A phenylalanine sits amid leucine, valine and isoleucine on a helical face of our target, the CAI-1 autoinducer sensor kinase/phosphatase CqsS from Desulfovibrionaceae. What should a nanobody set against such a surface?

Target sequence: MRFLIVDDDESIHLFMQVILAPYGECATASTGERAVEMFARARDEGRPFDVVLMDILMPGMDGHQAAELMRAREMEDGVAEADSFKLAMITCVVDDTSVDKAFFNTRACIYIVKPLDRHKVVSELREHFII

Starting nanobody: QVQLVETGGGLVQPGGSLRLSCTASGYSSNIISDNWVRQAPGKGLEWLSGILIEDGATYYVDSVKGRFTISRDNAKNTLYLQMNSLQPDDTAVYFCARIDDNDELGYFTVYWGQGTQVTVSS

In silico complex, binder last:
């Protein structure tokens, strides 16, 4: 299983890489723009990411924008829903408006609210059959 | 507060070996993992290897697998990285990093060492 971890905080990268290491290989991106670029390249190389963990709040392109571009790339490539990547959004704040928009616009599977801990992350991903 | 101190860096020729040590001091409430991370000149941080405290399982990035070995001495609270078959592109500052699970506060903490320089050059 291939994970793309998108967050402007390198401590989040390290944390996620460690707790997800048993489940597959991870790549990291510090910006939405870089994440979209890496997502596209992985598809071009025939090794697409299966799961994207996406922080919402990032400088420049935010997580909603990045996720929408990734979904648009799959639509352009004719990817069936069963083969599409799983999206977990990471957020600092639960705001009903922000959560609703992300669900409808990005087709996120779940939201994981910061601060993070190992049990919360793993149990949420398992409960939604992502890992 | 946890403090991490790396030692064992230096200059080595291609094909050579080094052993890095990281000694931890201070209180850690619930250690998830100890890790080695490097930063090459002009590059970002690259996680190399980790050892999970719960079961002692070890994980490696592909580029160092088979060449590097992570180990931990629990009694000495010391993390090691044995690096063999070193190549010029292994040149970097090497950091140890500890992830502590702060269950009571509902978050994790990453402690970083100050780093030790490894230079692989003829």
């Amino acid at each position: 299983m291939r994970f793309l971890i998108v967050d402007d905080d390198e401590s989040i990268h390290l944390f996620m890489q460690v707790i997800l290491a048993p489940y597959g290989e991870c790549a990291t991106a510090s910006t939405g723009e870089r994440a979209v670029e890496m997502f596209a390249r992985a598809r071009d190389e025939g090794r697409p990411f299966d799961v994207v963990l996406m922080d919402i709040l990032m400088p420049g392109m935010d997580g909603h924008q990045a996720a929408e571009l990734m979904r648009a790339r799959e639509m352009e490539d004719g990817v069936a829903e069963a083969d599409s990547f799983k999206l977990a959004m990471i957020t600092c704040v639960v705001d009903d408006t922000s959560v609703d928009k992300a669900f409808f616009n990005t087709r996120a599977c779940i939201y994981i609210v910061k601060p993070l801990d190992r049990h919360k992350v793993v149990s949420e991903l398992r409960e939604h059959f992502i890992i | 507060q946890v403090q991490l101190v790396e030692t064992g860096g230096g200059l080595v020729q291609p094909g050579g070996s080094l052993r890095l040590s990281c000694t931890a001091s201070g209180y850690s409430s619930n250690i998830i993992s100890d890790n080695w991370v490097r930063q090459a000149p002009g590059k970002g941080l690259e996680w190399l290897s980790g050892i999970l405290i719960e079961d002692g399982a070890t994980y490696y990035v592909d580029s160092v697998k088979g060449r590097f070995t992570i180990s931990r001495d629990n009694a000495k609270n010391t993390l090691y990285l044995q690096m063999n078959s070193l190549q010029p592109d292994d040149t970097a500052v090497y950091f140890c990093a500890r992830i502590d699970d702060n269950d009571e506060l509902g978050y994790f903490t990453v402690y970083w060492g100050q780093g030790t320089q490894v230079t692989v050059s003829s």

All structures and outcomes here are computed, not measured. Numbering runs sequentially along each chain and follows no antibody scheme.

That phenylalanine is the target's Phe15, flanked by Leu14 and Val18, with the loop from Pro115 to Asp117 nearby. Each round mutates the reference, our best design so far, and is compared with it.

## Round 1

Does D101H+V110L weaken or strengthen binding to the target?

Prediction: It weakens binding. In the binder's CDR3, Val110 rests against target Ser11 and Leu14, while Asp101 grazes target Asp117. The variant has no reliable pose, so its contacts are unknown. Leucine may crowd the helix, but either mutation could be responsible.

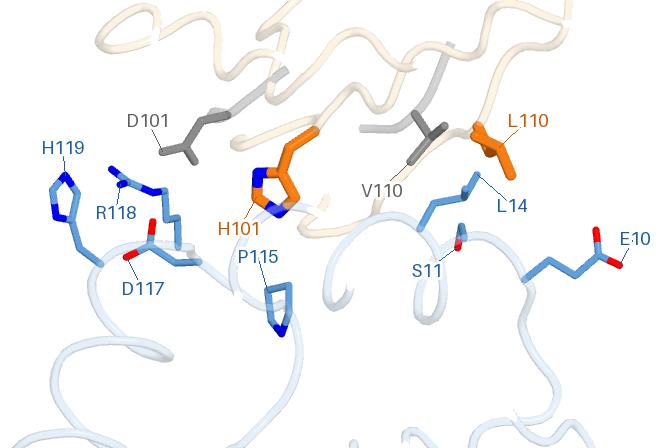
D101H+V110L near target Ser11, Leu14 and Asp117, with old side chains gray, new ones orange and target residues blue. Only one of the repeated predictions is pictured each time, with dashes for its possible hydrogen bonds; the description keeps to bonds found in a majority of the models.

## Round 2

What verdict would you give I32Q+D101S?

Prediction: Unfavourable; binding goes down. Ile32, in the binder's CDR1, lightly touches target Phe15 and Arg118, and the variant cannot be placed with confidence. Polar glutamine may suit that spot less well, though replacing binder Asp101 is now common to two losses.

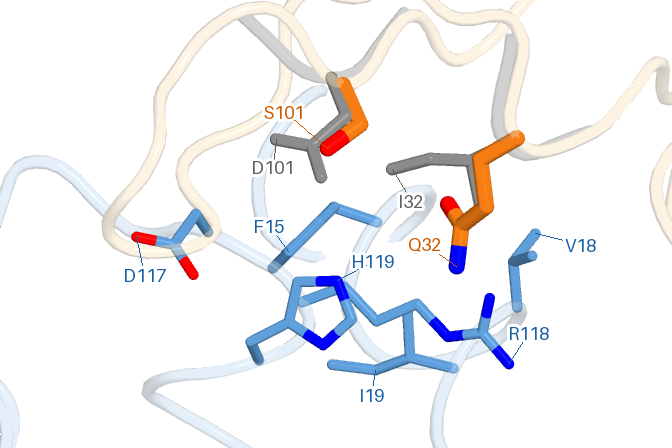
I32Q+D101S overlaid on the reference pose, near target Phe15, Asp117 and Arg118.

## Round 3

Would you say Y59S+Y107F raises binding?

Prediction: It doesn't; it lowers it. Binder Tyr59, in CDR2, lies against target Ala21 and Pro22, and Tyr107, in CDR3, against target Pro115. Aromatic rings pack well on proline, so serine plausibly gives up useful surface, although the new arrangement is uncertain.

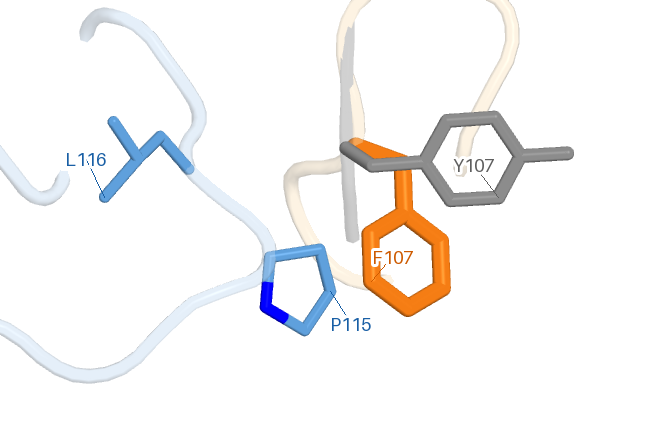
Y107F overlaid on the reference pose, beside target Pro115 and Leu116.

## Round 4

Is Y59F+G106S an upgrade?

Prediction: No, a downgrade. Binder position 59 keeps its ring and loses only a hydroxyl, while Gly106, a CDR3 residue skimming the target's Pro115 loop, gains a side chain. The hydroxyl or glycine's flexibility might matter, but without a dependable pose the contacts cannot say.

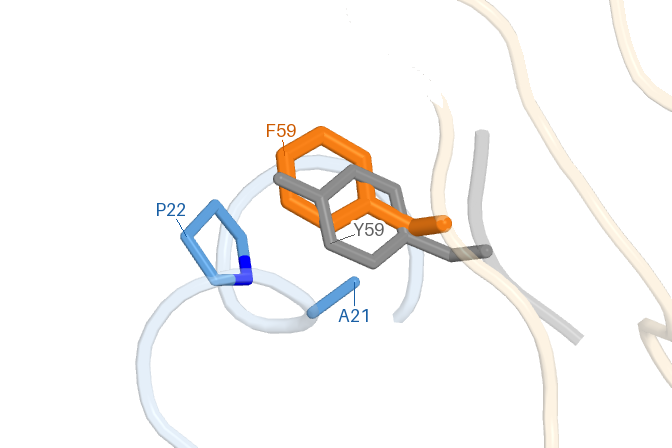
Y59F beside target Ala21 and Pro22.

## Round 5

Does Y59W+F108L strengthen binding or weaken it?

Prediction: It weakens it. Phe108, in the binder's CDR3, nestles among target Ser11, Ile12, Phe15 and Leu116, and shares a backbone hydrogen bond with Leu116. The new contacts are unresolved. Leucine may underfill that space, or tryptophan may be too bulky beside target Pro22.

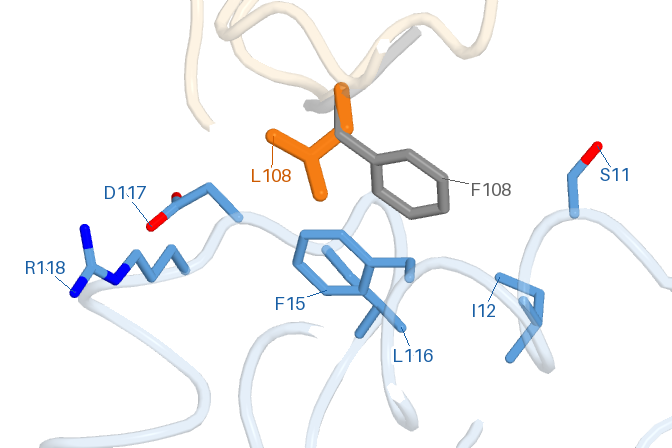
F108L superimposed on the reference pose, among target Ile12, Phe15 and Leu116.

## Round 6

What is your verdict on I99M+F108M?

Prediction: Unfavourable; binding falls. Binder Ile99, also in CDR3, covers target Leu14, Phe15 and Val18, so both mutations affect the packing around Phe15. No convincing pose emerges. Methionine is hydrophobic but flexible, and may fit less snugly than a branched chain or ring.

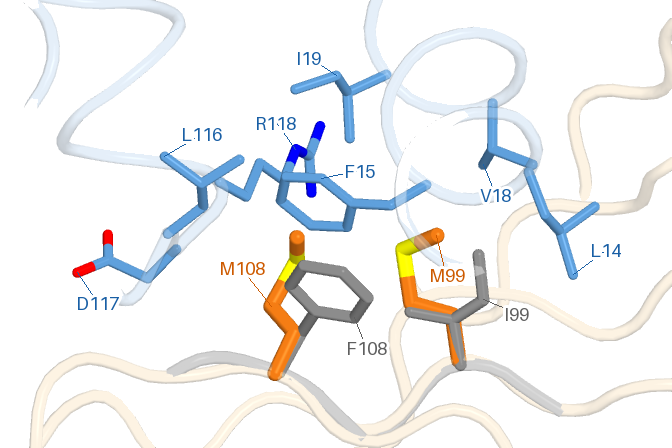
I99M+F108M laid onto the reference pose, with target Leu14, Phe15, Val18 and Leu116.

## Round 7

Does Y59L+I99V raise binding?

Prediction: No, it lowers it. The binder loses the ring facing target Pro22 and a carbon from the side chain over target Phe15. Where the variant sits is unclear, but both mutations may leave less surface to bury.

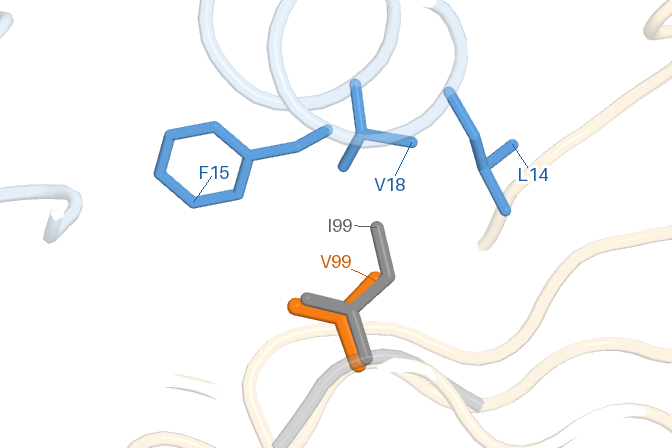
I99V overlaid on the reference pose, facing target Leu14, Phe15 and Val18.

## Round 8

Would you call Y59V+V110Y an upgrade?

Prediction: No, it's a downgrade. The binder's side chain by target Pro22 shrinks, while the one by target Ser11 and Leu14 grows considerably. A gap at one site and crowding at the other are plausible, though no trustworthy pose confirms either.

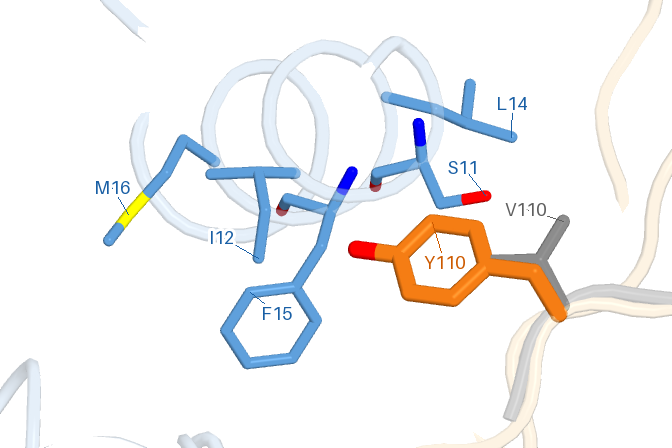
V110Y superimposed on the reference pose, near target Ser11, Leu14 and Phe15.

## Round 9

Will S33E+Y59S weaken or strengthen binding?

Prediction: It weakens binding. Ser33, in the binder's CDR1, just reaches target Val18, a nonpolar neighbour that offers glutamate's charge no partner. The variant's placement is uncertain, however, and losing binder Tyr59 could account for the result alone.

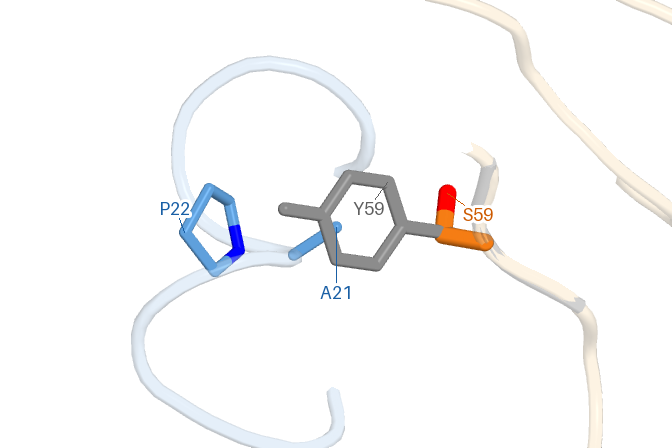
Y59S laid onto the reference pose, beside target Ala21 and Pro22.

## Round 10

How would you judge I99V+F108L?

Prediction: Unfavourable; binding drops. Both binder side chains that press on target Phe15 become smaller, and the variant finds no settled pose. Looser hydrophobic packing is a reasonable inference, consistent with rounds 5 and 7.

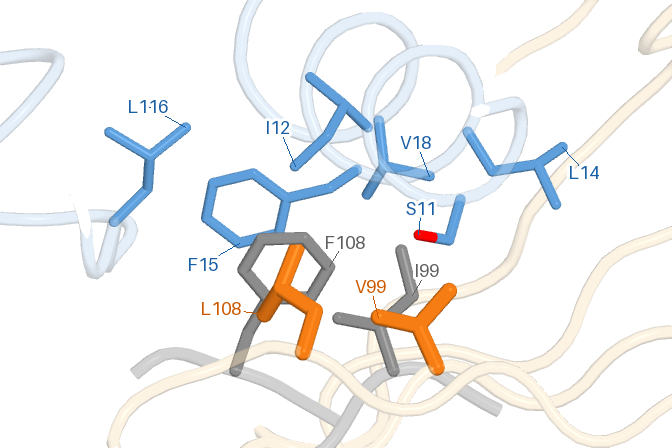
I99V+F108L among target Ile12, Phe15, Val18 and Leu116.

## Round 11

Can N35L+V110Y raise binding?

Prediction: No; it lowers it. Binder Asn35, in CDR1, and Val110 both lean on target Leu14. Although the replacements cannot be located reliably, enlarging Val110 has again accompanied a loss, suggesting limited room. The starting design remains the reference.

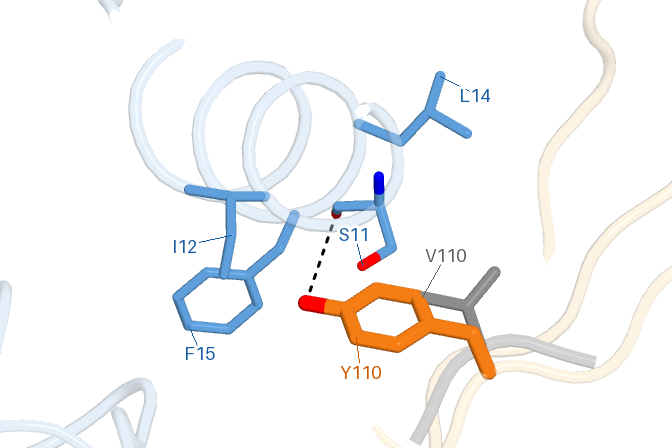
V110Y beside target Ser11, Ile12, Leu14 and Phe15.

## Round 12

Is G106Y+Y107E an upgrade?

Prediction: Yes, an upgrade, and both mutations enter the reference. Binder Tyr106 brushes target Pro115, Leu116 and Asp117 as glycine did, and Glu107 rests on Pro115 as tyrosine did. These similar contacts do not explain the gain. Elsewhere, binder Ile32 now sits against target Arg118, while Asn35 only grazes target Val18.

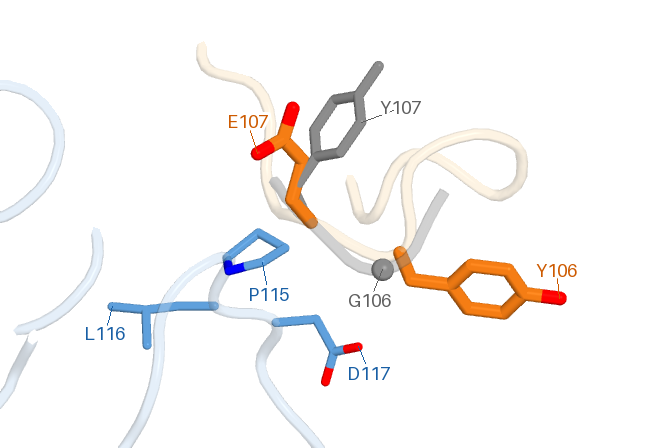
G106Y+Y107E alongside target Pro115, Leu116 and Asp117.

## Round 13

Does I32Y+N35F weaken or strengthen binding?

Prediction: It weakens it greatly. Two large rings enter the binder's CDR1, at the positions facing target Arg118 and Val18, and no credible pose remains. They may crowd the interface or distort the nanobody's own loops.

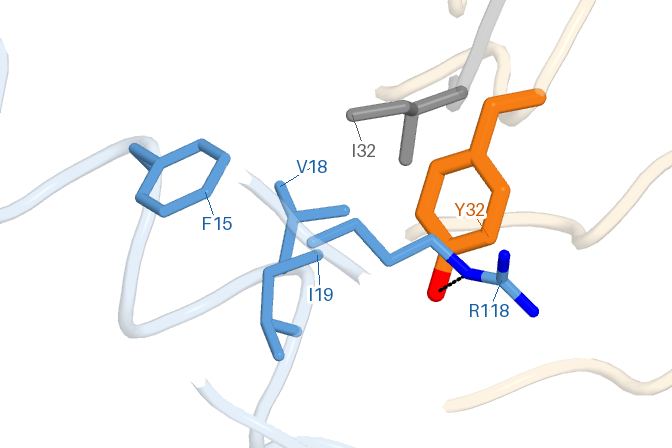
I32Y near target Phe15, Val18, Ile19 and Arg118.

## Round 14

What verdict does I99L+F108L deserve?

Prediction: Strongly unfavourable; binding goes far down. The reference meets target Phe15 with an isoleucine and a phenylalanine, whereas the two leucines yield no well-defined complex. Because they are still hydrophobic, shape probably matters at one or both positions.

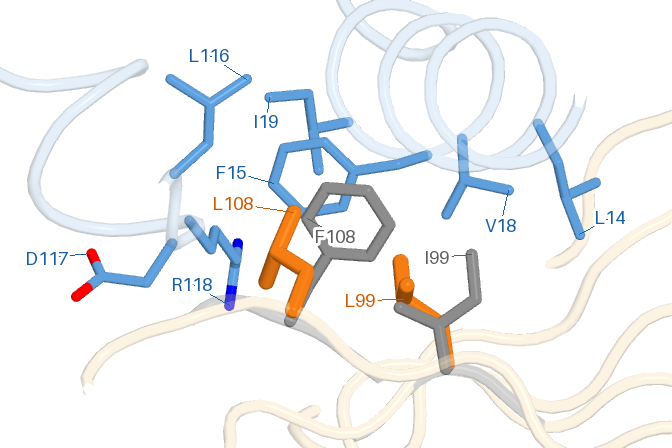
I99L+F108L overlaid on the reference pose, with target Leu14, Phe15, Val18 and Leu116.

## Round 15

Do you expect S33D+L52V to raise binding?

Prediction: It doesn't; it lowers it sharply. Binder Ser33 and the CDR2 residue Leu52 both skim target Val18, with Leu52 also reaching target Pro22. The new geometry is uncertain. Charge beside Val18 may be costly, as suspected in round 9, or valine may be too short.

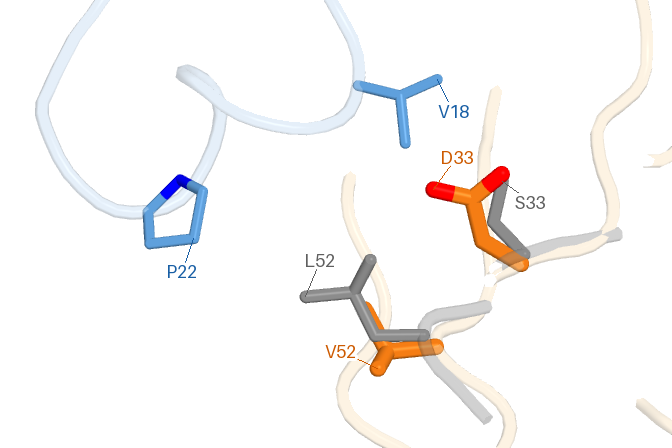
S33D+L52V superimposed on the reference pose, near target Val18 and Pro22.

## Round 16

Is L52Y+D103E an upgrade?

Prediction: Yes, a large one, and both mutations are kept. Where leucine made glancing contact, binder Tyr52 lies against target Val18 and Pro22 and hydrogen-bonds to Val18's backbone. CDR3 position 103 has no consistent target contact before or after. Tyrosine's ring and hydroxyl offer a plausible explanation, but no variant separates the two mutations.

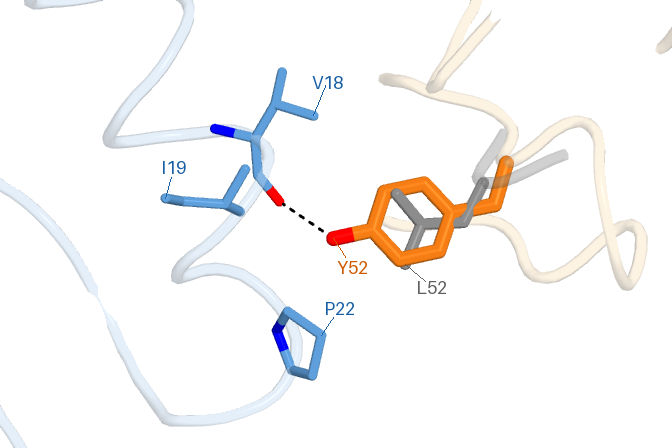
L52Y beside target Val18, Ile19 and Pro22.

## What does this target want?

The best design in the series carries L52Y+D103E+G106Y+Y107E. It ranks far above the start, and its interface is predicted with moderate confidence.

Final nanobody: QVQLVETGGGLVQPGGSLRLSCTASGYSSNIISDNWVRQAPGKGLEWLSGIYIEDGATYYVDSVKGRFTISRDNAKNTLYLQMNSLQPDDTAVYFCARIDDNEELYEFTVYWGQGTQVTVSS

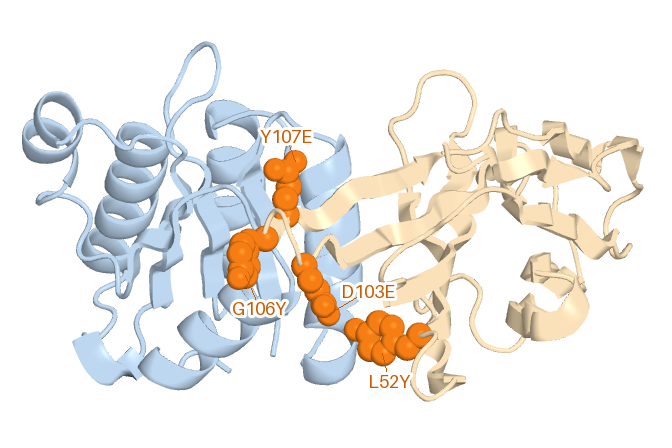
The final complex, with the target pale blue, the binder pale orange and the side chains of L52Y+D103E+G106Y+Y107E as orange spheres.

Since every round pairs two mutations, preferences at single positions remain inferences. The predictions favour a closely fitted hydrophobic centre: binder Ile99 and Phe108 around target Phe15, with compact Val110 and the framework's Trp47 and Trp112 on target Leu14. Further along the helix they favour tyrosines at binder positions 52 and 59, covering target Val18, Ala21 and Pro22.

The rim accommodates acidic side chains. In the final model, binder Glu107 rests on target Pro115, Glu54 forms a salt bridge with target Arg118, and Asp101 hydrogen-bonds to that arginine's backbone.

On the binder, the predictions argue against acids at position 33, added bulk at 32, 35 and 110, and replacing Tyr59 or Asp101. They also disfavour treating hydrophobic residues as interchangeable: around target Phe15, they favour keeping the branched isoleucine and the aromatic ring.